# Antibody Fv design against a DUF3862 domain-containing protein from Agathobaculum faecis

Target: MIIWLLWTSFSPFSSNIKDDGLVTLSEYNSIQNGMTYSEVIDIFGSDGENLSSVTIGDEQYHTEIYSWDGNGSLGANCNITFQGGKVVAKAQIGLE

Starting Fv (heavy chain HC and light chain LC, each numbered sequentially; residues without a chain label are the target's): VH: QVQLQQSRAELARPGASVKMSCKASGYNFTGWSMQWVKQRPGQALEWIGYISPKNGNTKNNQKFKDKATLTADKSSSTAYMQLSSLTSDDSAVYYCARRRYGFGYWGQGTTLTVSS VL: DIVLTQSPAILSVTPGDSVSLSCRASQSIDRDLHWYQQRSHESPRLLITYASKLISGIPSRFSGNGSGTDFTLNINSVETEDFGMYFCQQLYNLPTTFGGGTKLEIK

Modelled complex:
């Protein structure tokens, strides 16, 4: 639902806007399980910082955690966990 | 306006090294990894790897692991690629590119010619 | 590595014709398939993202469809500026890979 709304109503390129990459609470709240890394960074407007990368056995169990700086209180941030290339968990502190 | 300005064409001898640059403007340089792509004449595009300017971390296509070294300088908003031990197979156009919605932004390309 | 196979390799047409270009992936890549145009001596230009989403500023005669392994780029009523190379790219897994391309040329 939320991904569909974002896709149907916006232009992928905005020629005059600097992309500061700070994640908002609204952007964070739109992240859903099953999204790919590509979809997440397109919503957030920046690449994440890889905090952890672990593979146990098969690539479908490959797990990565990425962090983004956030808009809001000092030190606001979020983490997104991907397994097999798909979001399985998220957490945030201080986003607005 | 996002712009990626690449360094000029290079001519090199086999066995040498070259270092080419990609200067970014119009966005927060540390917010996006810089991608590098190779294109030989008449052949498919090949992804070389990326560098994260925020922390210097890289990810390379295994094919280019010993060929390409990626670096970045935050203070100049410039990414670099060094190609070592050049052979004629390294003759190609090299692009820097940046994501959002695929590879949405591309430099103009740097042509490398390796000839004896 | 995920292989993308494009067909046909060469497509010869007259301006005004409508065409379809194929990209087939060696495994499912969901919709993480992106289409580029490259005119002679130019950098690639992103046309379509996520299989079907038209990039702002790209003419509406371009469209894309597909998911999983089979993808199509459509050009409705080819114009003279459309001649050149077209290639697909998957961003589902690293290494990201490109198709071999389809050359669209004037008949």
């Amino acid at each position: 639902m939320i991904i569909w709304l974002l896709w149907t109503s916006f232009s992928p390129f905005s020629s005059n806007i600097k992309d500061d990459g700070l994640v908002t609470l609204s952007e964070y709240n739109s992240i859903q399980n099953g999204m790919t890394y590509s979809e997440v960074i397109d919503i957030f407007g920046s690449d994440g910082e890889n905090l952890s990368s672990v593979t146990i056995g098969d690539e479908q169990y490959h797990t990565e955690i990425y962090s983004w700086d956030g808009n809001g209180s000092l030190g606001a941030n979020c983490n997104i966990t991907f397994q097999g290339g798909k979001v399985v968990a998220k957490a945030q502190i201080g986003l607005e | 306006q996002v712009q990626l300005q690449q360094s000029r064409a290079e001519l090199a001898r086999p066995g040498a090294s070259v270092k080419m640059s990609c200067k970014a403007s119009g966005y927060n340089f540390t917010g996006w990894s810089m991608q590098w792509v190779k294109q030989r004449p008449g052949q498919a595009l090949e992804w070389i790897g990326y560098i994260s300017p925020k922390n210097g971390n890289t990810k390379n296509n295994q094919k280019f692991k010993d060929k390409a070294t990626l670096t970045a300088d935050k203070s100049s908003s410039t990414a670099y690629m060094q190609l070592s031990s050049l052979t004629s197979d390294d003759s190609a156009v090299y692009y820097c590119a940046r994501r959002r919605y695929g590879f949405g932004y591309w430099g103009q390309g740097t042509t490398l010619t390796v000839s004896s | 590595d995920i292989v993308l196979t494009q067909s046909p390799a060469i497509l010869s047409v007259t301006p005004g014709d409508s065409v379809s270009l194929s990209c087939r992936a060696s495994q499912s890549i969901d919709r993480d398939l992106h289409w580029y145009q490259q005119r002679s001596h130019e950098s690639p230009r992103l046309l379509i993202t996520y299989a079907s989403k038209l990039i702002s500023g790209i003419p509406s005669r371009f469209s894309g469809n597909g998911s999983g392994t089979d993808f199509t780029l459509n050009i409705n009523s080819v114009e003279t500026e459309d001649f050149g190379m077209y290639f697909c790219q998957q961003l589902y897994n690293l290494p990201t890979t490109f198709g071999g391309g389809t050359k669209l040329e004037i008949k």

All structures and changes in binding here are computed rather than measured.

## Step 1: HC Y101L/Y105M

With Y101L/Y105M, the working design, initially the starting Fv, is predicted to remain by far the better binder. HC Tyr101 in CDR-H3 lies against Phe10, Pro12 and Asp42, while HC Tyr105 has no steady contact. Losing the ring at HC 101 may matter, but the variant cannot be placed reliably on the target.

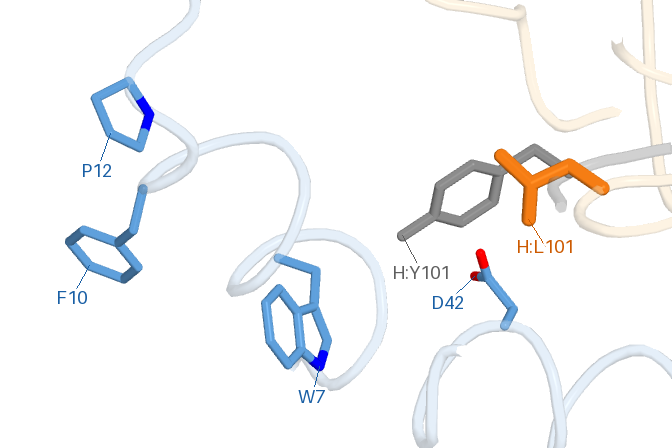
HC Y101L near Trp7, Phe10, Pro12 and Asp42, with the old side chain gray, the new one orange and target residues blue. Each close-up shows one of several predicted models, with close polar atoms joined by dashes; the text goes by what most predictions agree on, which may be fewer bonds.

## Step 2: HC Y27M/LC D32P

The Y27M/D32P variant seems, in prediction, to bind far less strongly, and its pose is uncertain. HC Tyr27 makes no lasting contact, whereas LC Asp32 in CDR-L1 hydrogen-bonds to Ser38. Proline cannot supply that side-chain bond and may also distort the loop.

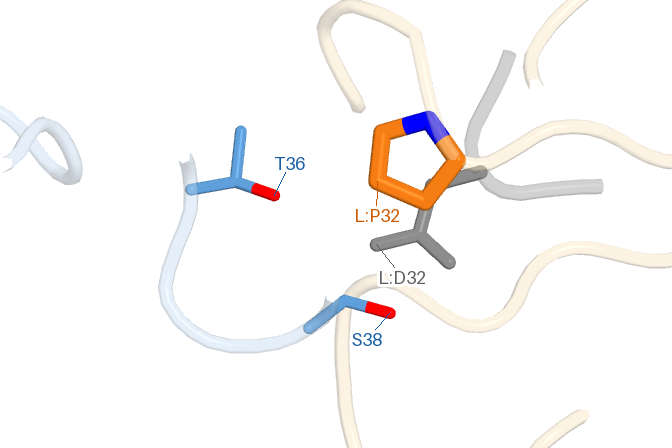
LC D32P beside Thr36 and Ser38.

## Step 3: HC N55S/LC L91V

When N55S/L91V is modeled, the complex is greatly destabilized, with no dependable pose. HC Asn55 only grazes Glu49, as LC Leu91 does Ser38, so these contacts do not explain the loss.

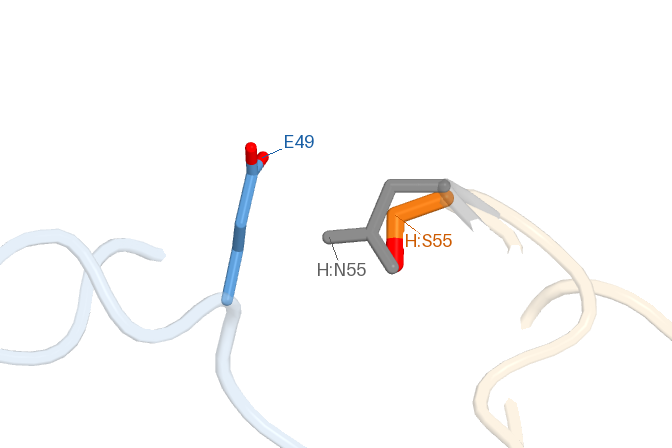
HC N55S near Glu49, with the variant laid onto the earlier pose.

## Step 4: LC K53F/N93T

With K53F/N93T, the working design is predicted to be outperformed, and both replacements carry forward. Unlike the lysine, LC Phe53 in CDR-L2 reaches the hydrophobic Ile3, Trp4 and Trp7, and LC Tyr50 also gains Ile3. LC 93 has no steady contact before or after. The new packing looks helpful, but neither replacement is tested alone.

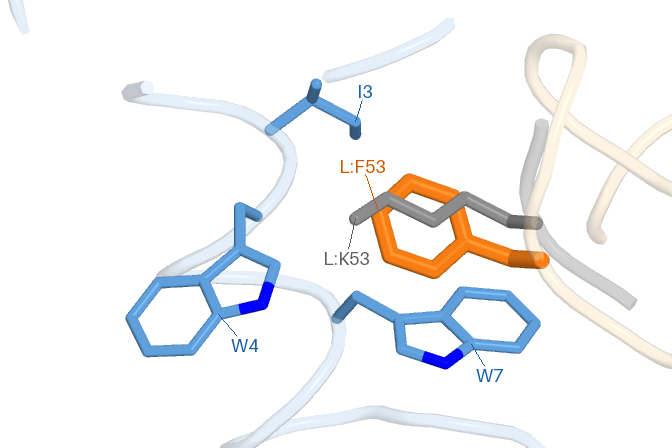
LC K53F with Ile3, Trp4 and Trp7.

## Step 5: HC K54R/Y101F

The K54R/Y101F variant appears to match the working design in predicted affinity and is not adopted. HC Lys54 forms a salt bridge with Asp69 that arginine loses. HC Phe101 keeps the packing on Ser11, Pro12 and Asp42 and the backbone bond to Asp42, suggesting that the tyrosine hydroxyl is dispensable.

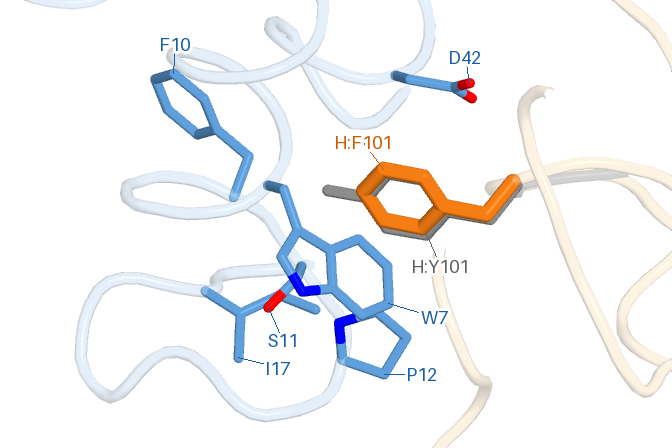
HC Y101F among Trp7, Phe10, Ser11, Pro12 and Asp42.

## Step 6: LC D32V/L91I

Modeling D32V/L91I destabilizes the complex severely. LC Val32 trades the hydrogen bond to Ser38 for packing on Glu39, probably a poor exchange on a polar surface. LC Ile91 retains a backbone bond to Ser38. Across the interface, HC Gly31 and HC Trp32 both lose hold of Asp47.

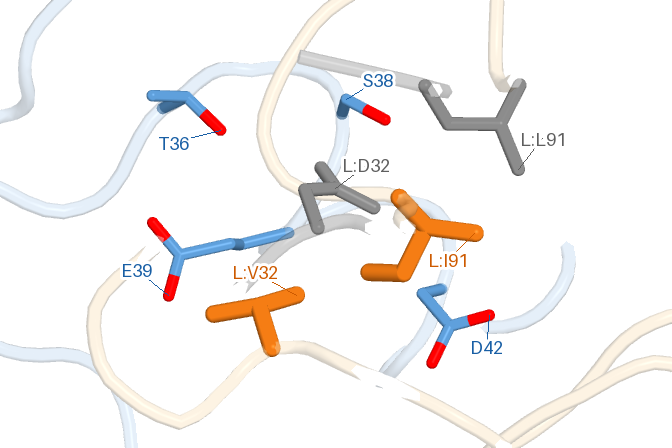
LC D32V/L91I near Thr36, Ser38, Glu39 and Asp42.

## Step 7: HC Y101M/LC L54I

Against Y101M/L54I, the working design is expected to stay the better binder. HC Met101 keeps Trp7 and Asp42 but loses Phe10, Ser11 and Pro12, perhaps because a flexible chain covers them less well than a flat ring. LC Ile54 gives up the leucine's faint contact with Trp7.

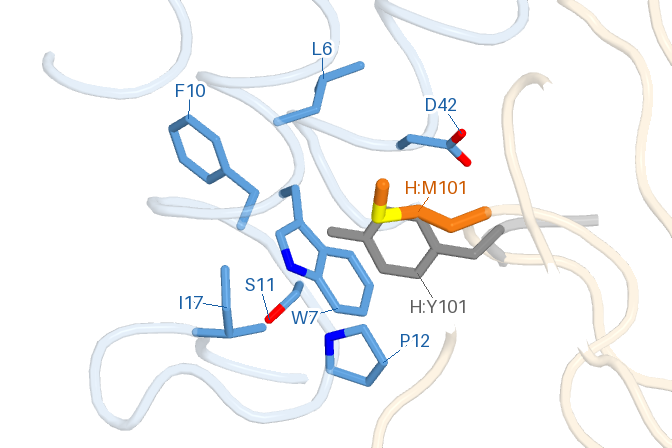
HC Y101M among Trp7, Phe10, Ser11, Pro12 and Asp42.

## Step 8: HC N55R/LC F53G

The N55R/F53G variant seems to bind about as strongly in the model, so the working design stands. HC Arg55 turns a marginal contact with Glu49 into a salt bridge, while LC Gly53 abandons Ile3, Trp4 and Trp7. The effects may cancel, or both may be small.

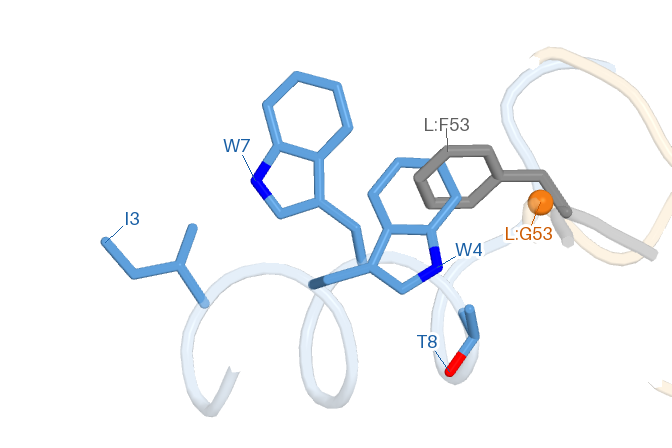
LC F53G near Ile3, Trp4, Trp7 and Thr8.

## Step 9: HC R99K/Y101W

When R99K/Y101W is modeled, the complex is strongly destabilized and no reliable pose emerges. HC Arg99 hydrogen-bonds to Ser38 and rests on Ile41. Lysine keeps its charge but lacks the broad guanidinium group, and tryptophan may be too bulky at HC 101. Either could be responsible.

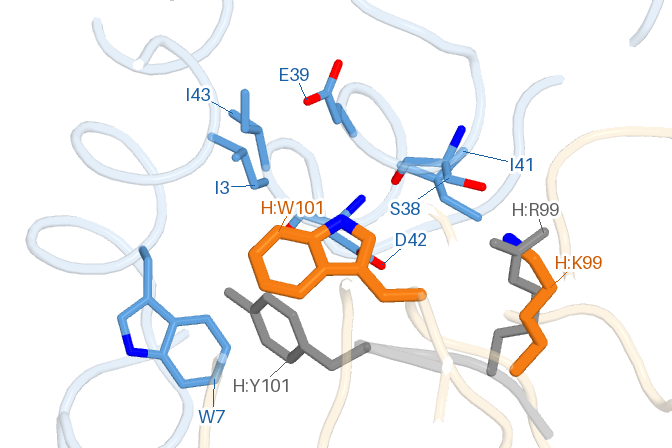
HC R99K/Y101W near Trp7, Ser38, Ile41 and Asp42, with the variant laid onto the earlier pose.

## Step 10: LC F53K/T96S

With F53K/T96S, the working design is predicted to be roughly matched, and it stays in place. Restoring LC Lys53 removes the packing on Ile3, Trp4 and Trp7, and LC 96 has no steady contact either way. Together with step 8, this suggests that the hydrophobic patch contributes little.

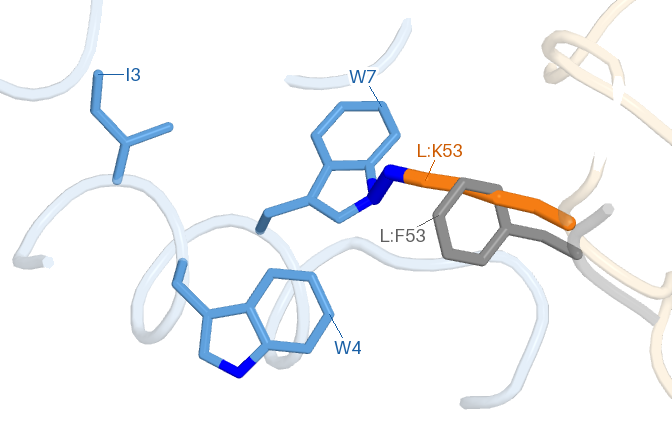
LC F53K with Ile3, Trp4 and Trp7.

## Step 11: LC Y92F/P95R

The Y92F/P95R variant appears to bind more strongly in the model and becomes the working design. In CDR-L3, LC Phe92 keeps the tyrosine's packing on Lys86 and adds Thr36, while LC Leu94 gains Tyr37. LC 95 has no steady contact as either residue, though removing proline may let the loop settle closer. The two contributions cannot be separated.

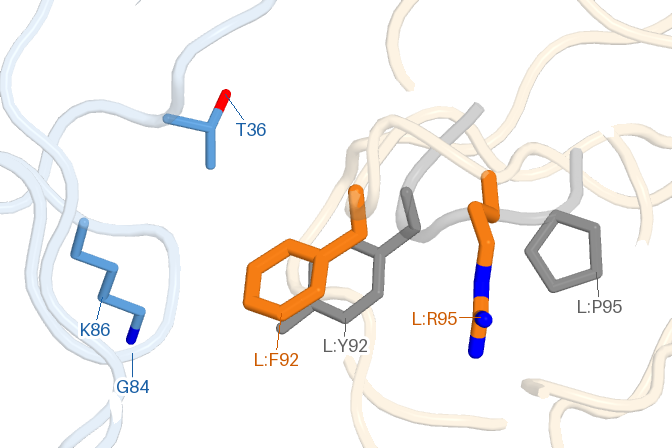
LC Y92F/P95R with Thr36, Gly84 and Lys86.

## Step 12: HC G31D/Y101V

Modeling G31D/Y101V greatly destabilizes the complex and shifts the pose. HC Val101 keeps Pro12 and Asp42 but loses Trp7 and Phe10. HC Asp31 preserves the backbone bond to Asp47 and touches Ser46, but brings negative charge to an acidic loop, which may repel it. HC Asn28 and HC Trp32 lose hydrogen bonds to Asp20 and Gly45, respectively.

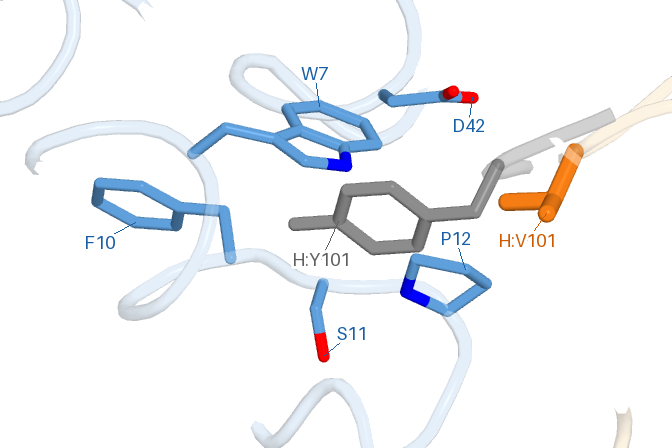
HC Y101V among Trp7, Phe10, Ser11, Pro12 and Asp42.

## Step 13: LC D32T/L91P

Against D32T/L91P, the working design is predicted to remain much the better binder. LC Thr32 bonds to Glu39 in place of the aspartate's partners, Thr36 and Ser38. LC Pro91 keeps the backbone bond to Ser38 and touches Asp42. The pose moves and, as in step 6, HC Gly31 loses Asp47, suggesting that this LC pair helps align the whole Fv.

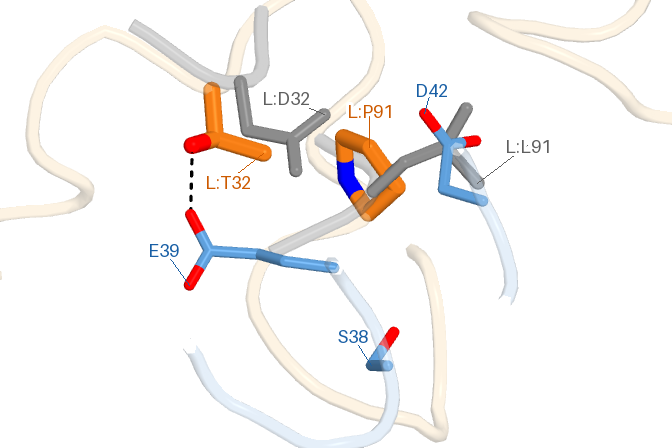
LC D32T/L91P near Ser38, Glu39 and Asp42, with the old binder laid onto the new pose.

## Step 14: HC R99W/LC L94Y

The R99W/L94Y variant seems to have far lower predicted affinity. HC Trp99 packs on Ser38, Ile41 and Asp42 and bonds to Asp42, but lacks the arginine's charge and its bond to Ser38. LC Tyr94 loses the leucine's packing on Tyr37 and only brushes Glu64 and Tyr66. Either larger ring may disturb the fit.

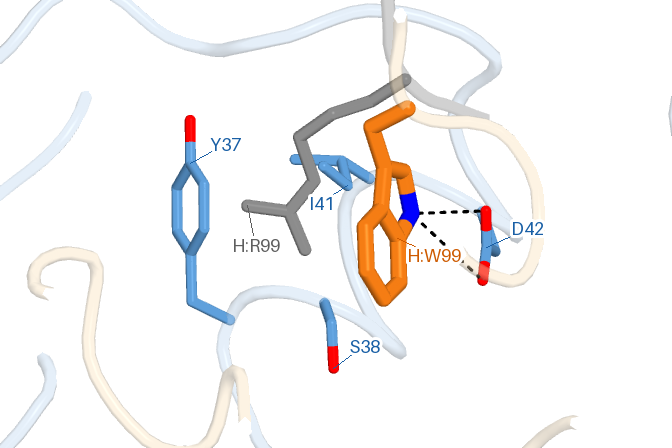
HC R99W with Tyr37, Ser38, Ile41 and Asp42.

## Step 15: HC S33F/LC F53K

When S33F/F53K is modeled, the complex is stabilized, and both replacements are kept. HC Phe33 in CDR-H1 retains the serine's backbone bond to Asp47 and adds packing against it. HC Ser52 gains a hydrogen bond to Glu49, and LC Leu94 reaches Tyr66, while LC Lys53 gives up Trp4. Since F53K was part of a neutral pair in step 10, HC Phe33 is the likelier source of the gain.

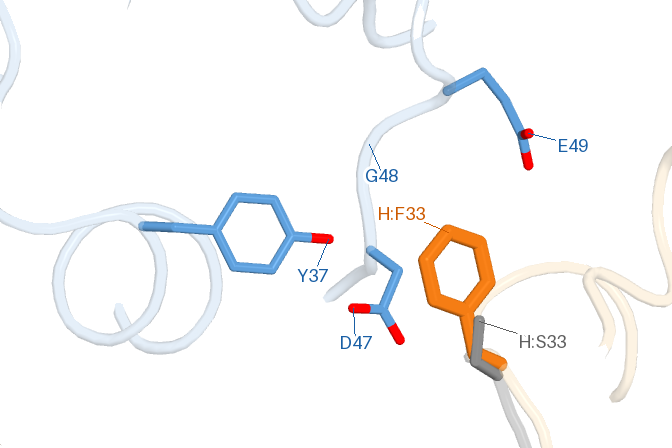
HC S33F with Tyr37, Asp47, Gly48 and Glu49.

## What the target wants

The best design overall carries HC S33F and LC Y92F/N93T/P95R, and is predicted to bind far better than the starting Fv.

Final sequence: VH: QVQLQQSRAELARPGASVKMSCKASGYNFTGWFMQWVKQRPGQALEWIGYISPKNGNTKNNQKFKDKATLTADKSSSTAYMQLSSLTSDDSAVYYCARRRYGFGYWGQGTTLTVSS VL: DIVLTQSPAILSVTPGDSVSLSCRASQSIDRDLHWYQQRSHESPRLLITYASKLISGIPSRFSGNGSGTDFTLNINSVETEDFGMYFCQQLFTLRTTFGGGTKLEIK

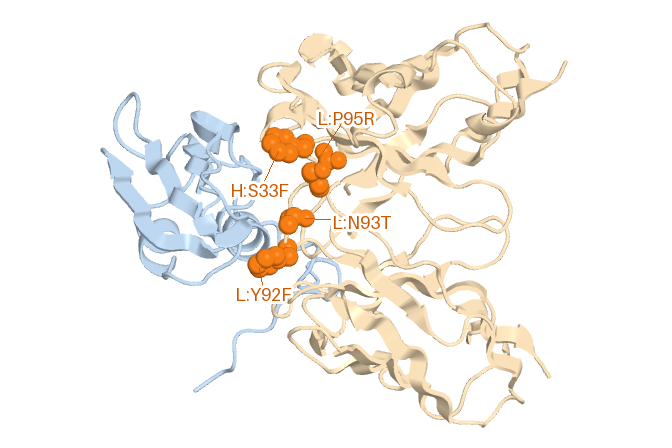
The final complex, with the target pale blue, the binder pale orange and side chains that differ from the start as orange spheres.

The predictions favor a polar grip on the Tyr37–Ile43 helix. LC Asp32 bonds to Thr36 and Ser38, HC Arg99 to Ser38, and LC Tyr50 to Ser38, Glu39 and Asp42. HC Arg100 and HC Tyr101 also hold Asp42, with tyrosine or phenylalanine preferred at HC 101.

The Gly45–Asp47 loop takes backbone bonds from HC Gly31 and HC Phe33 and aromatic packing from HC Trp32 and HC Phe33. Hydrophobic LC Phe92 and LC Leu94 cover Thr36, Lys86, Tyr37 and Tyr66. Polar HC Ser52 and HC Asn55 meet Glu49, and salt bridges join HC Lys54 to Asp69 and LC Asp30 to Lys86.

The predictions argue against replacing LC Asp32, LC Leu91 or HC Arg99, and against aliphatic residues or tryptophan at HC 101, although each was tested only alongside another replacement. Hydrophobic packing from LC 53 appears optional.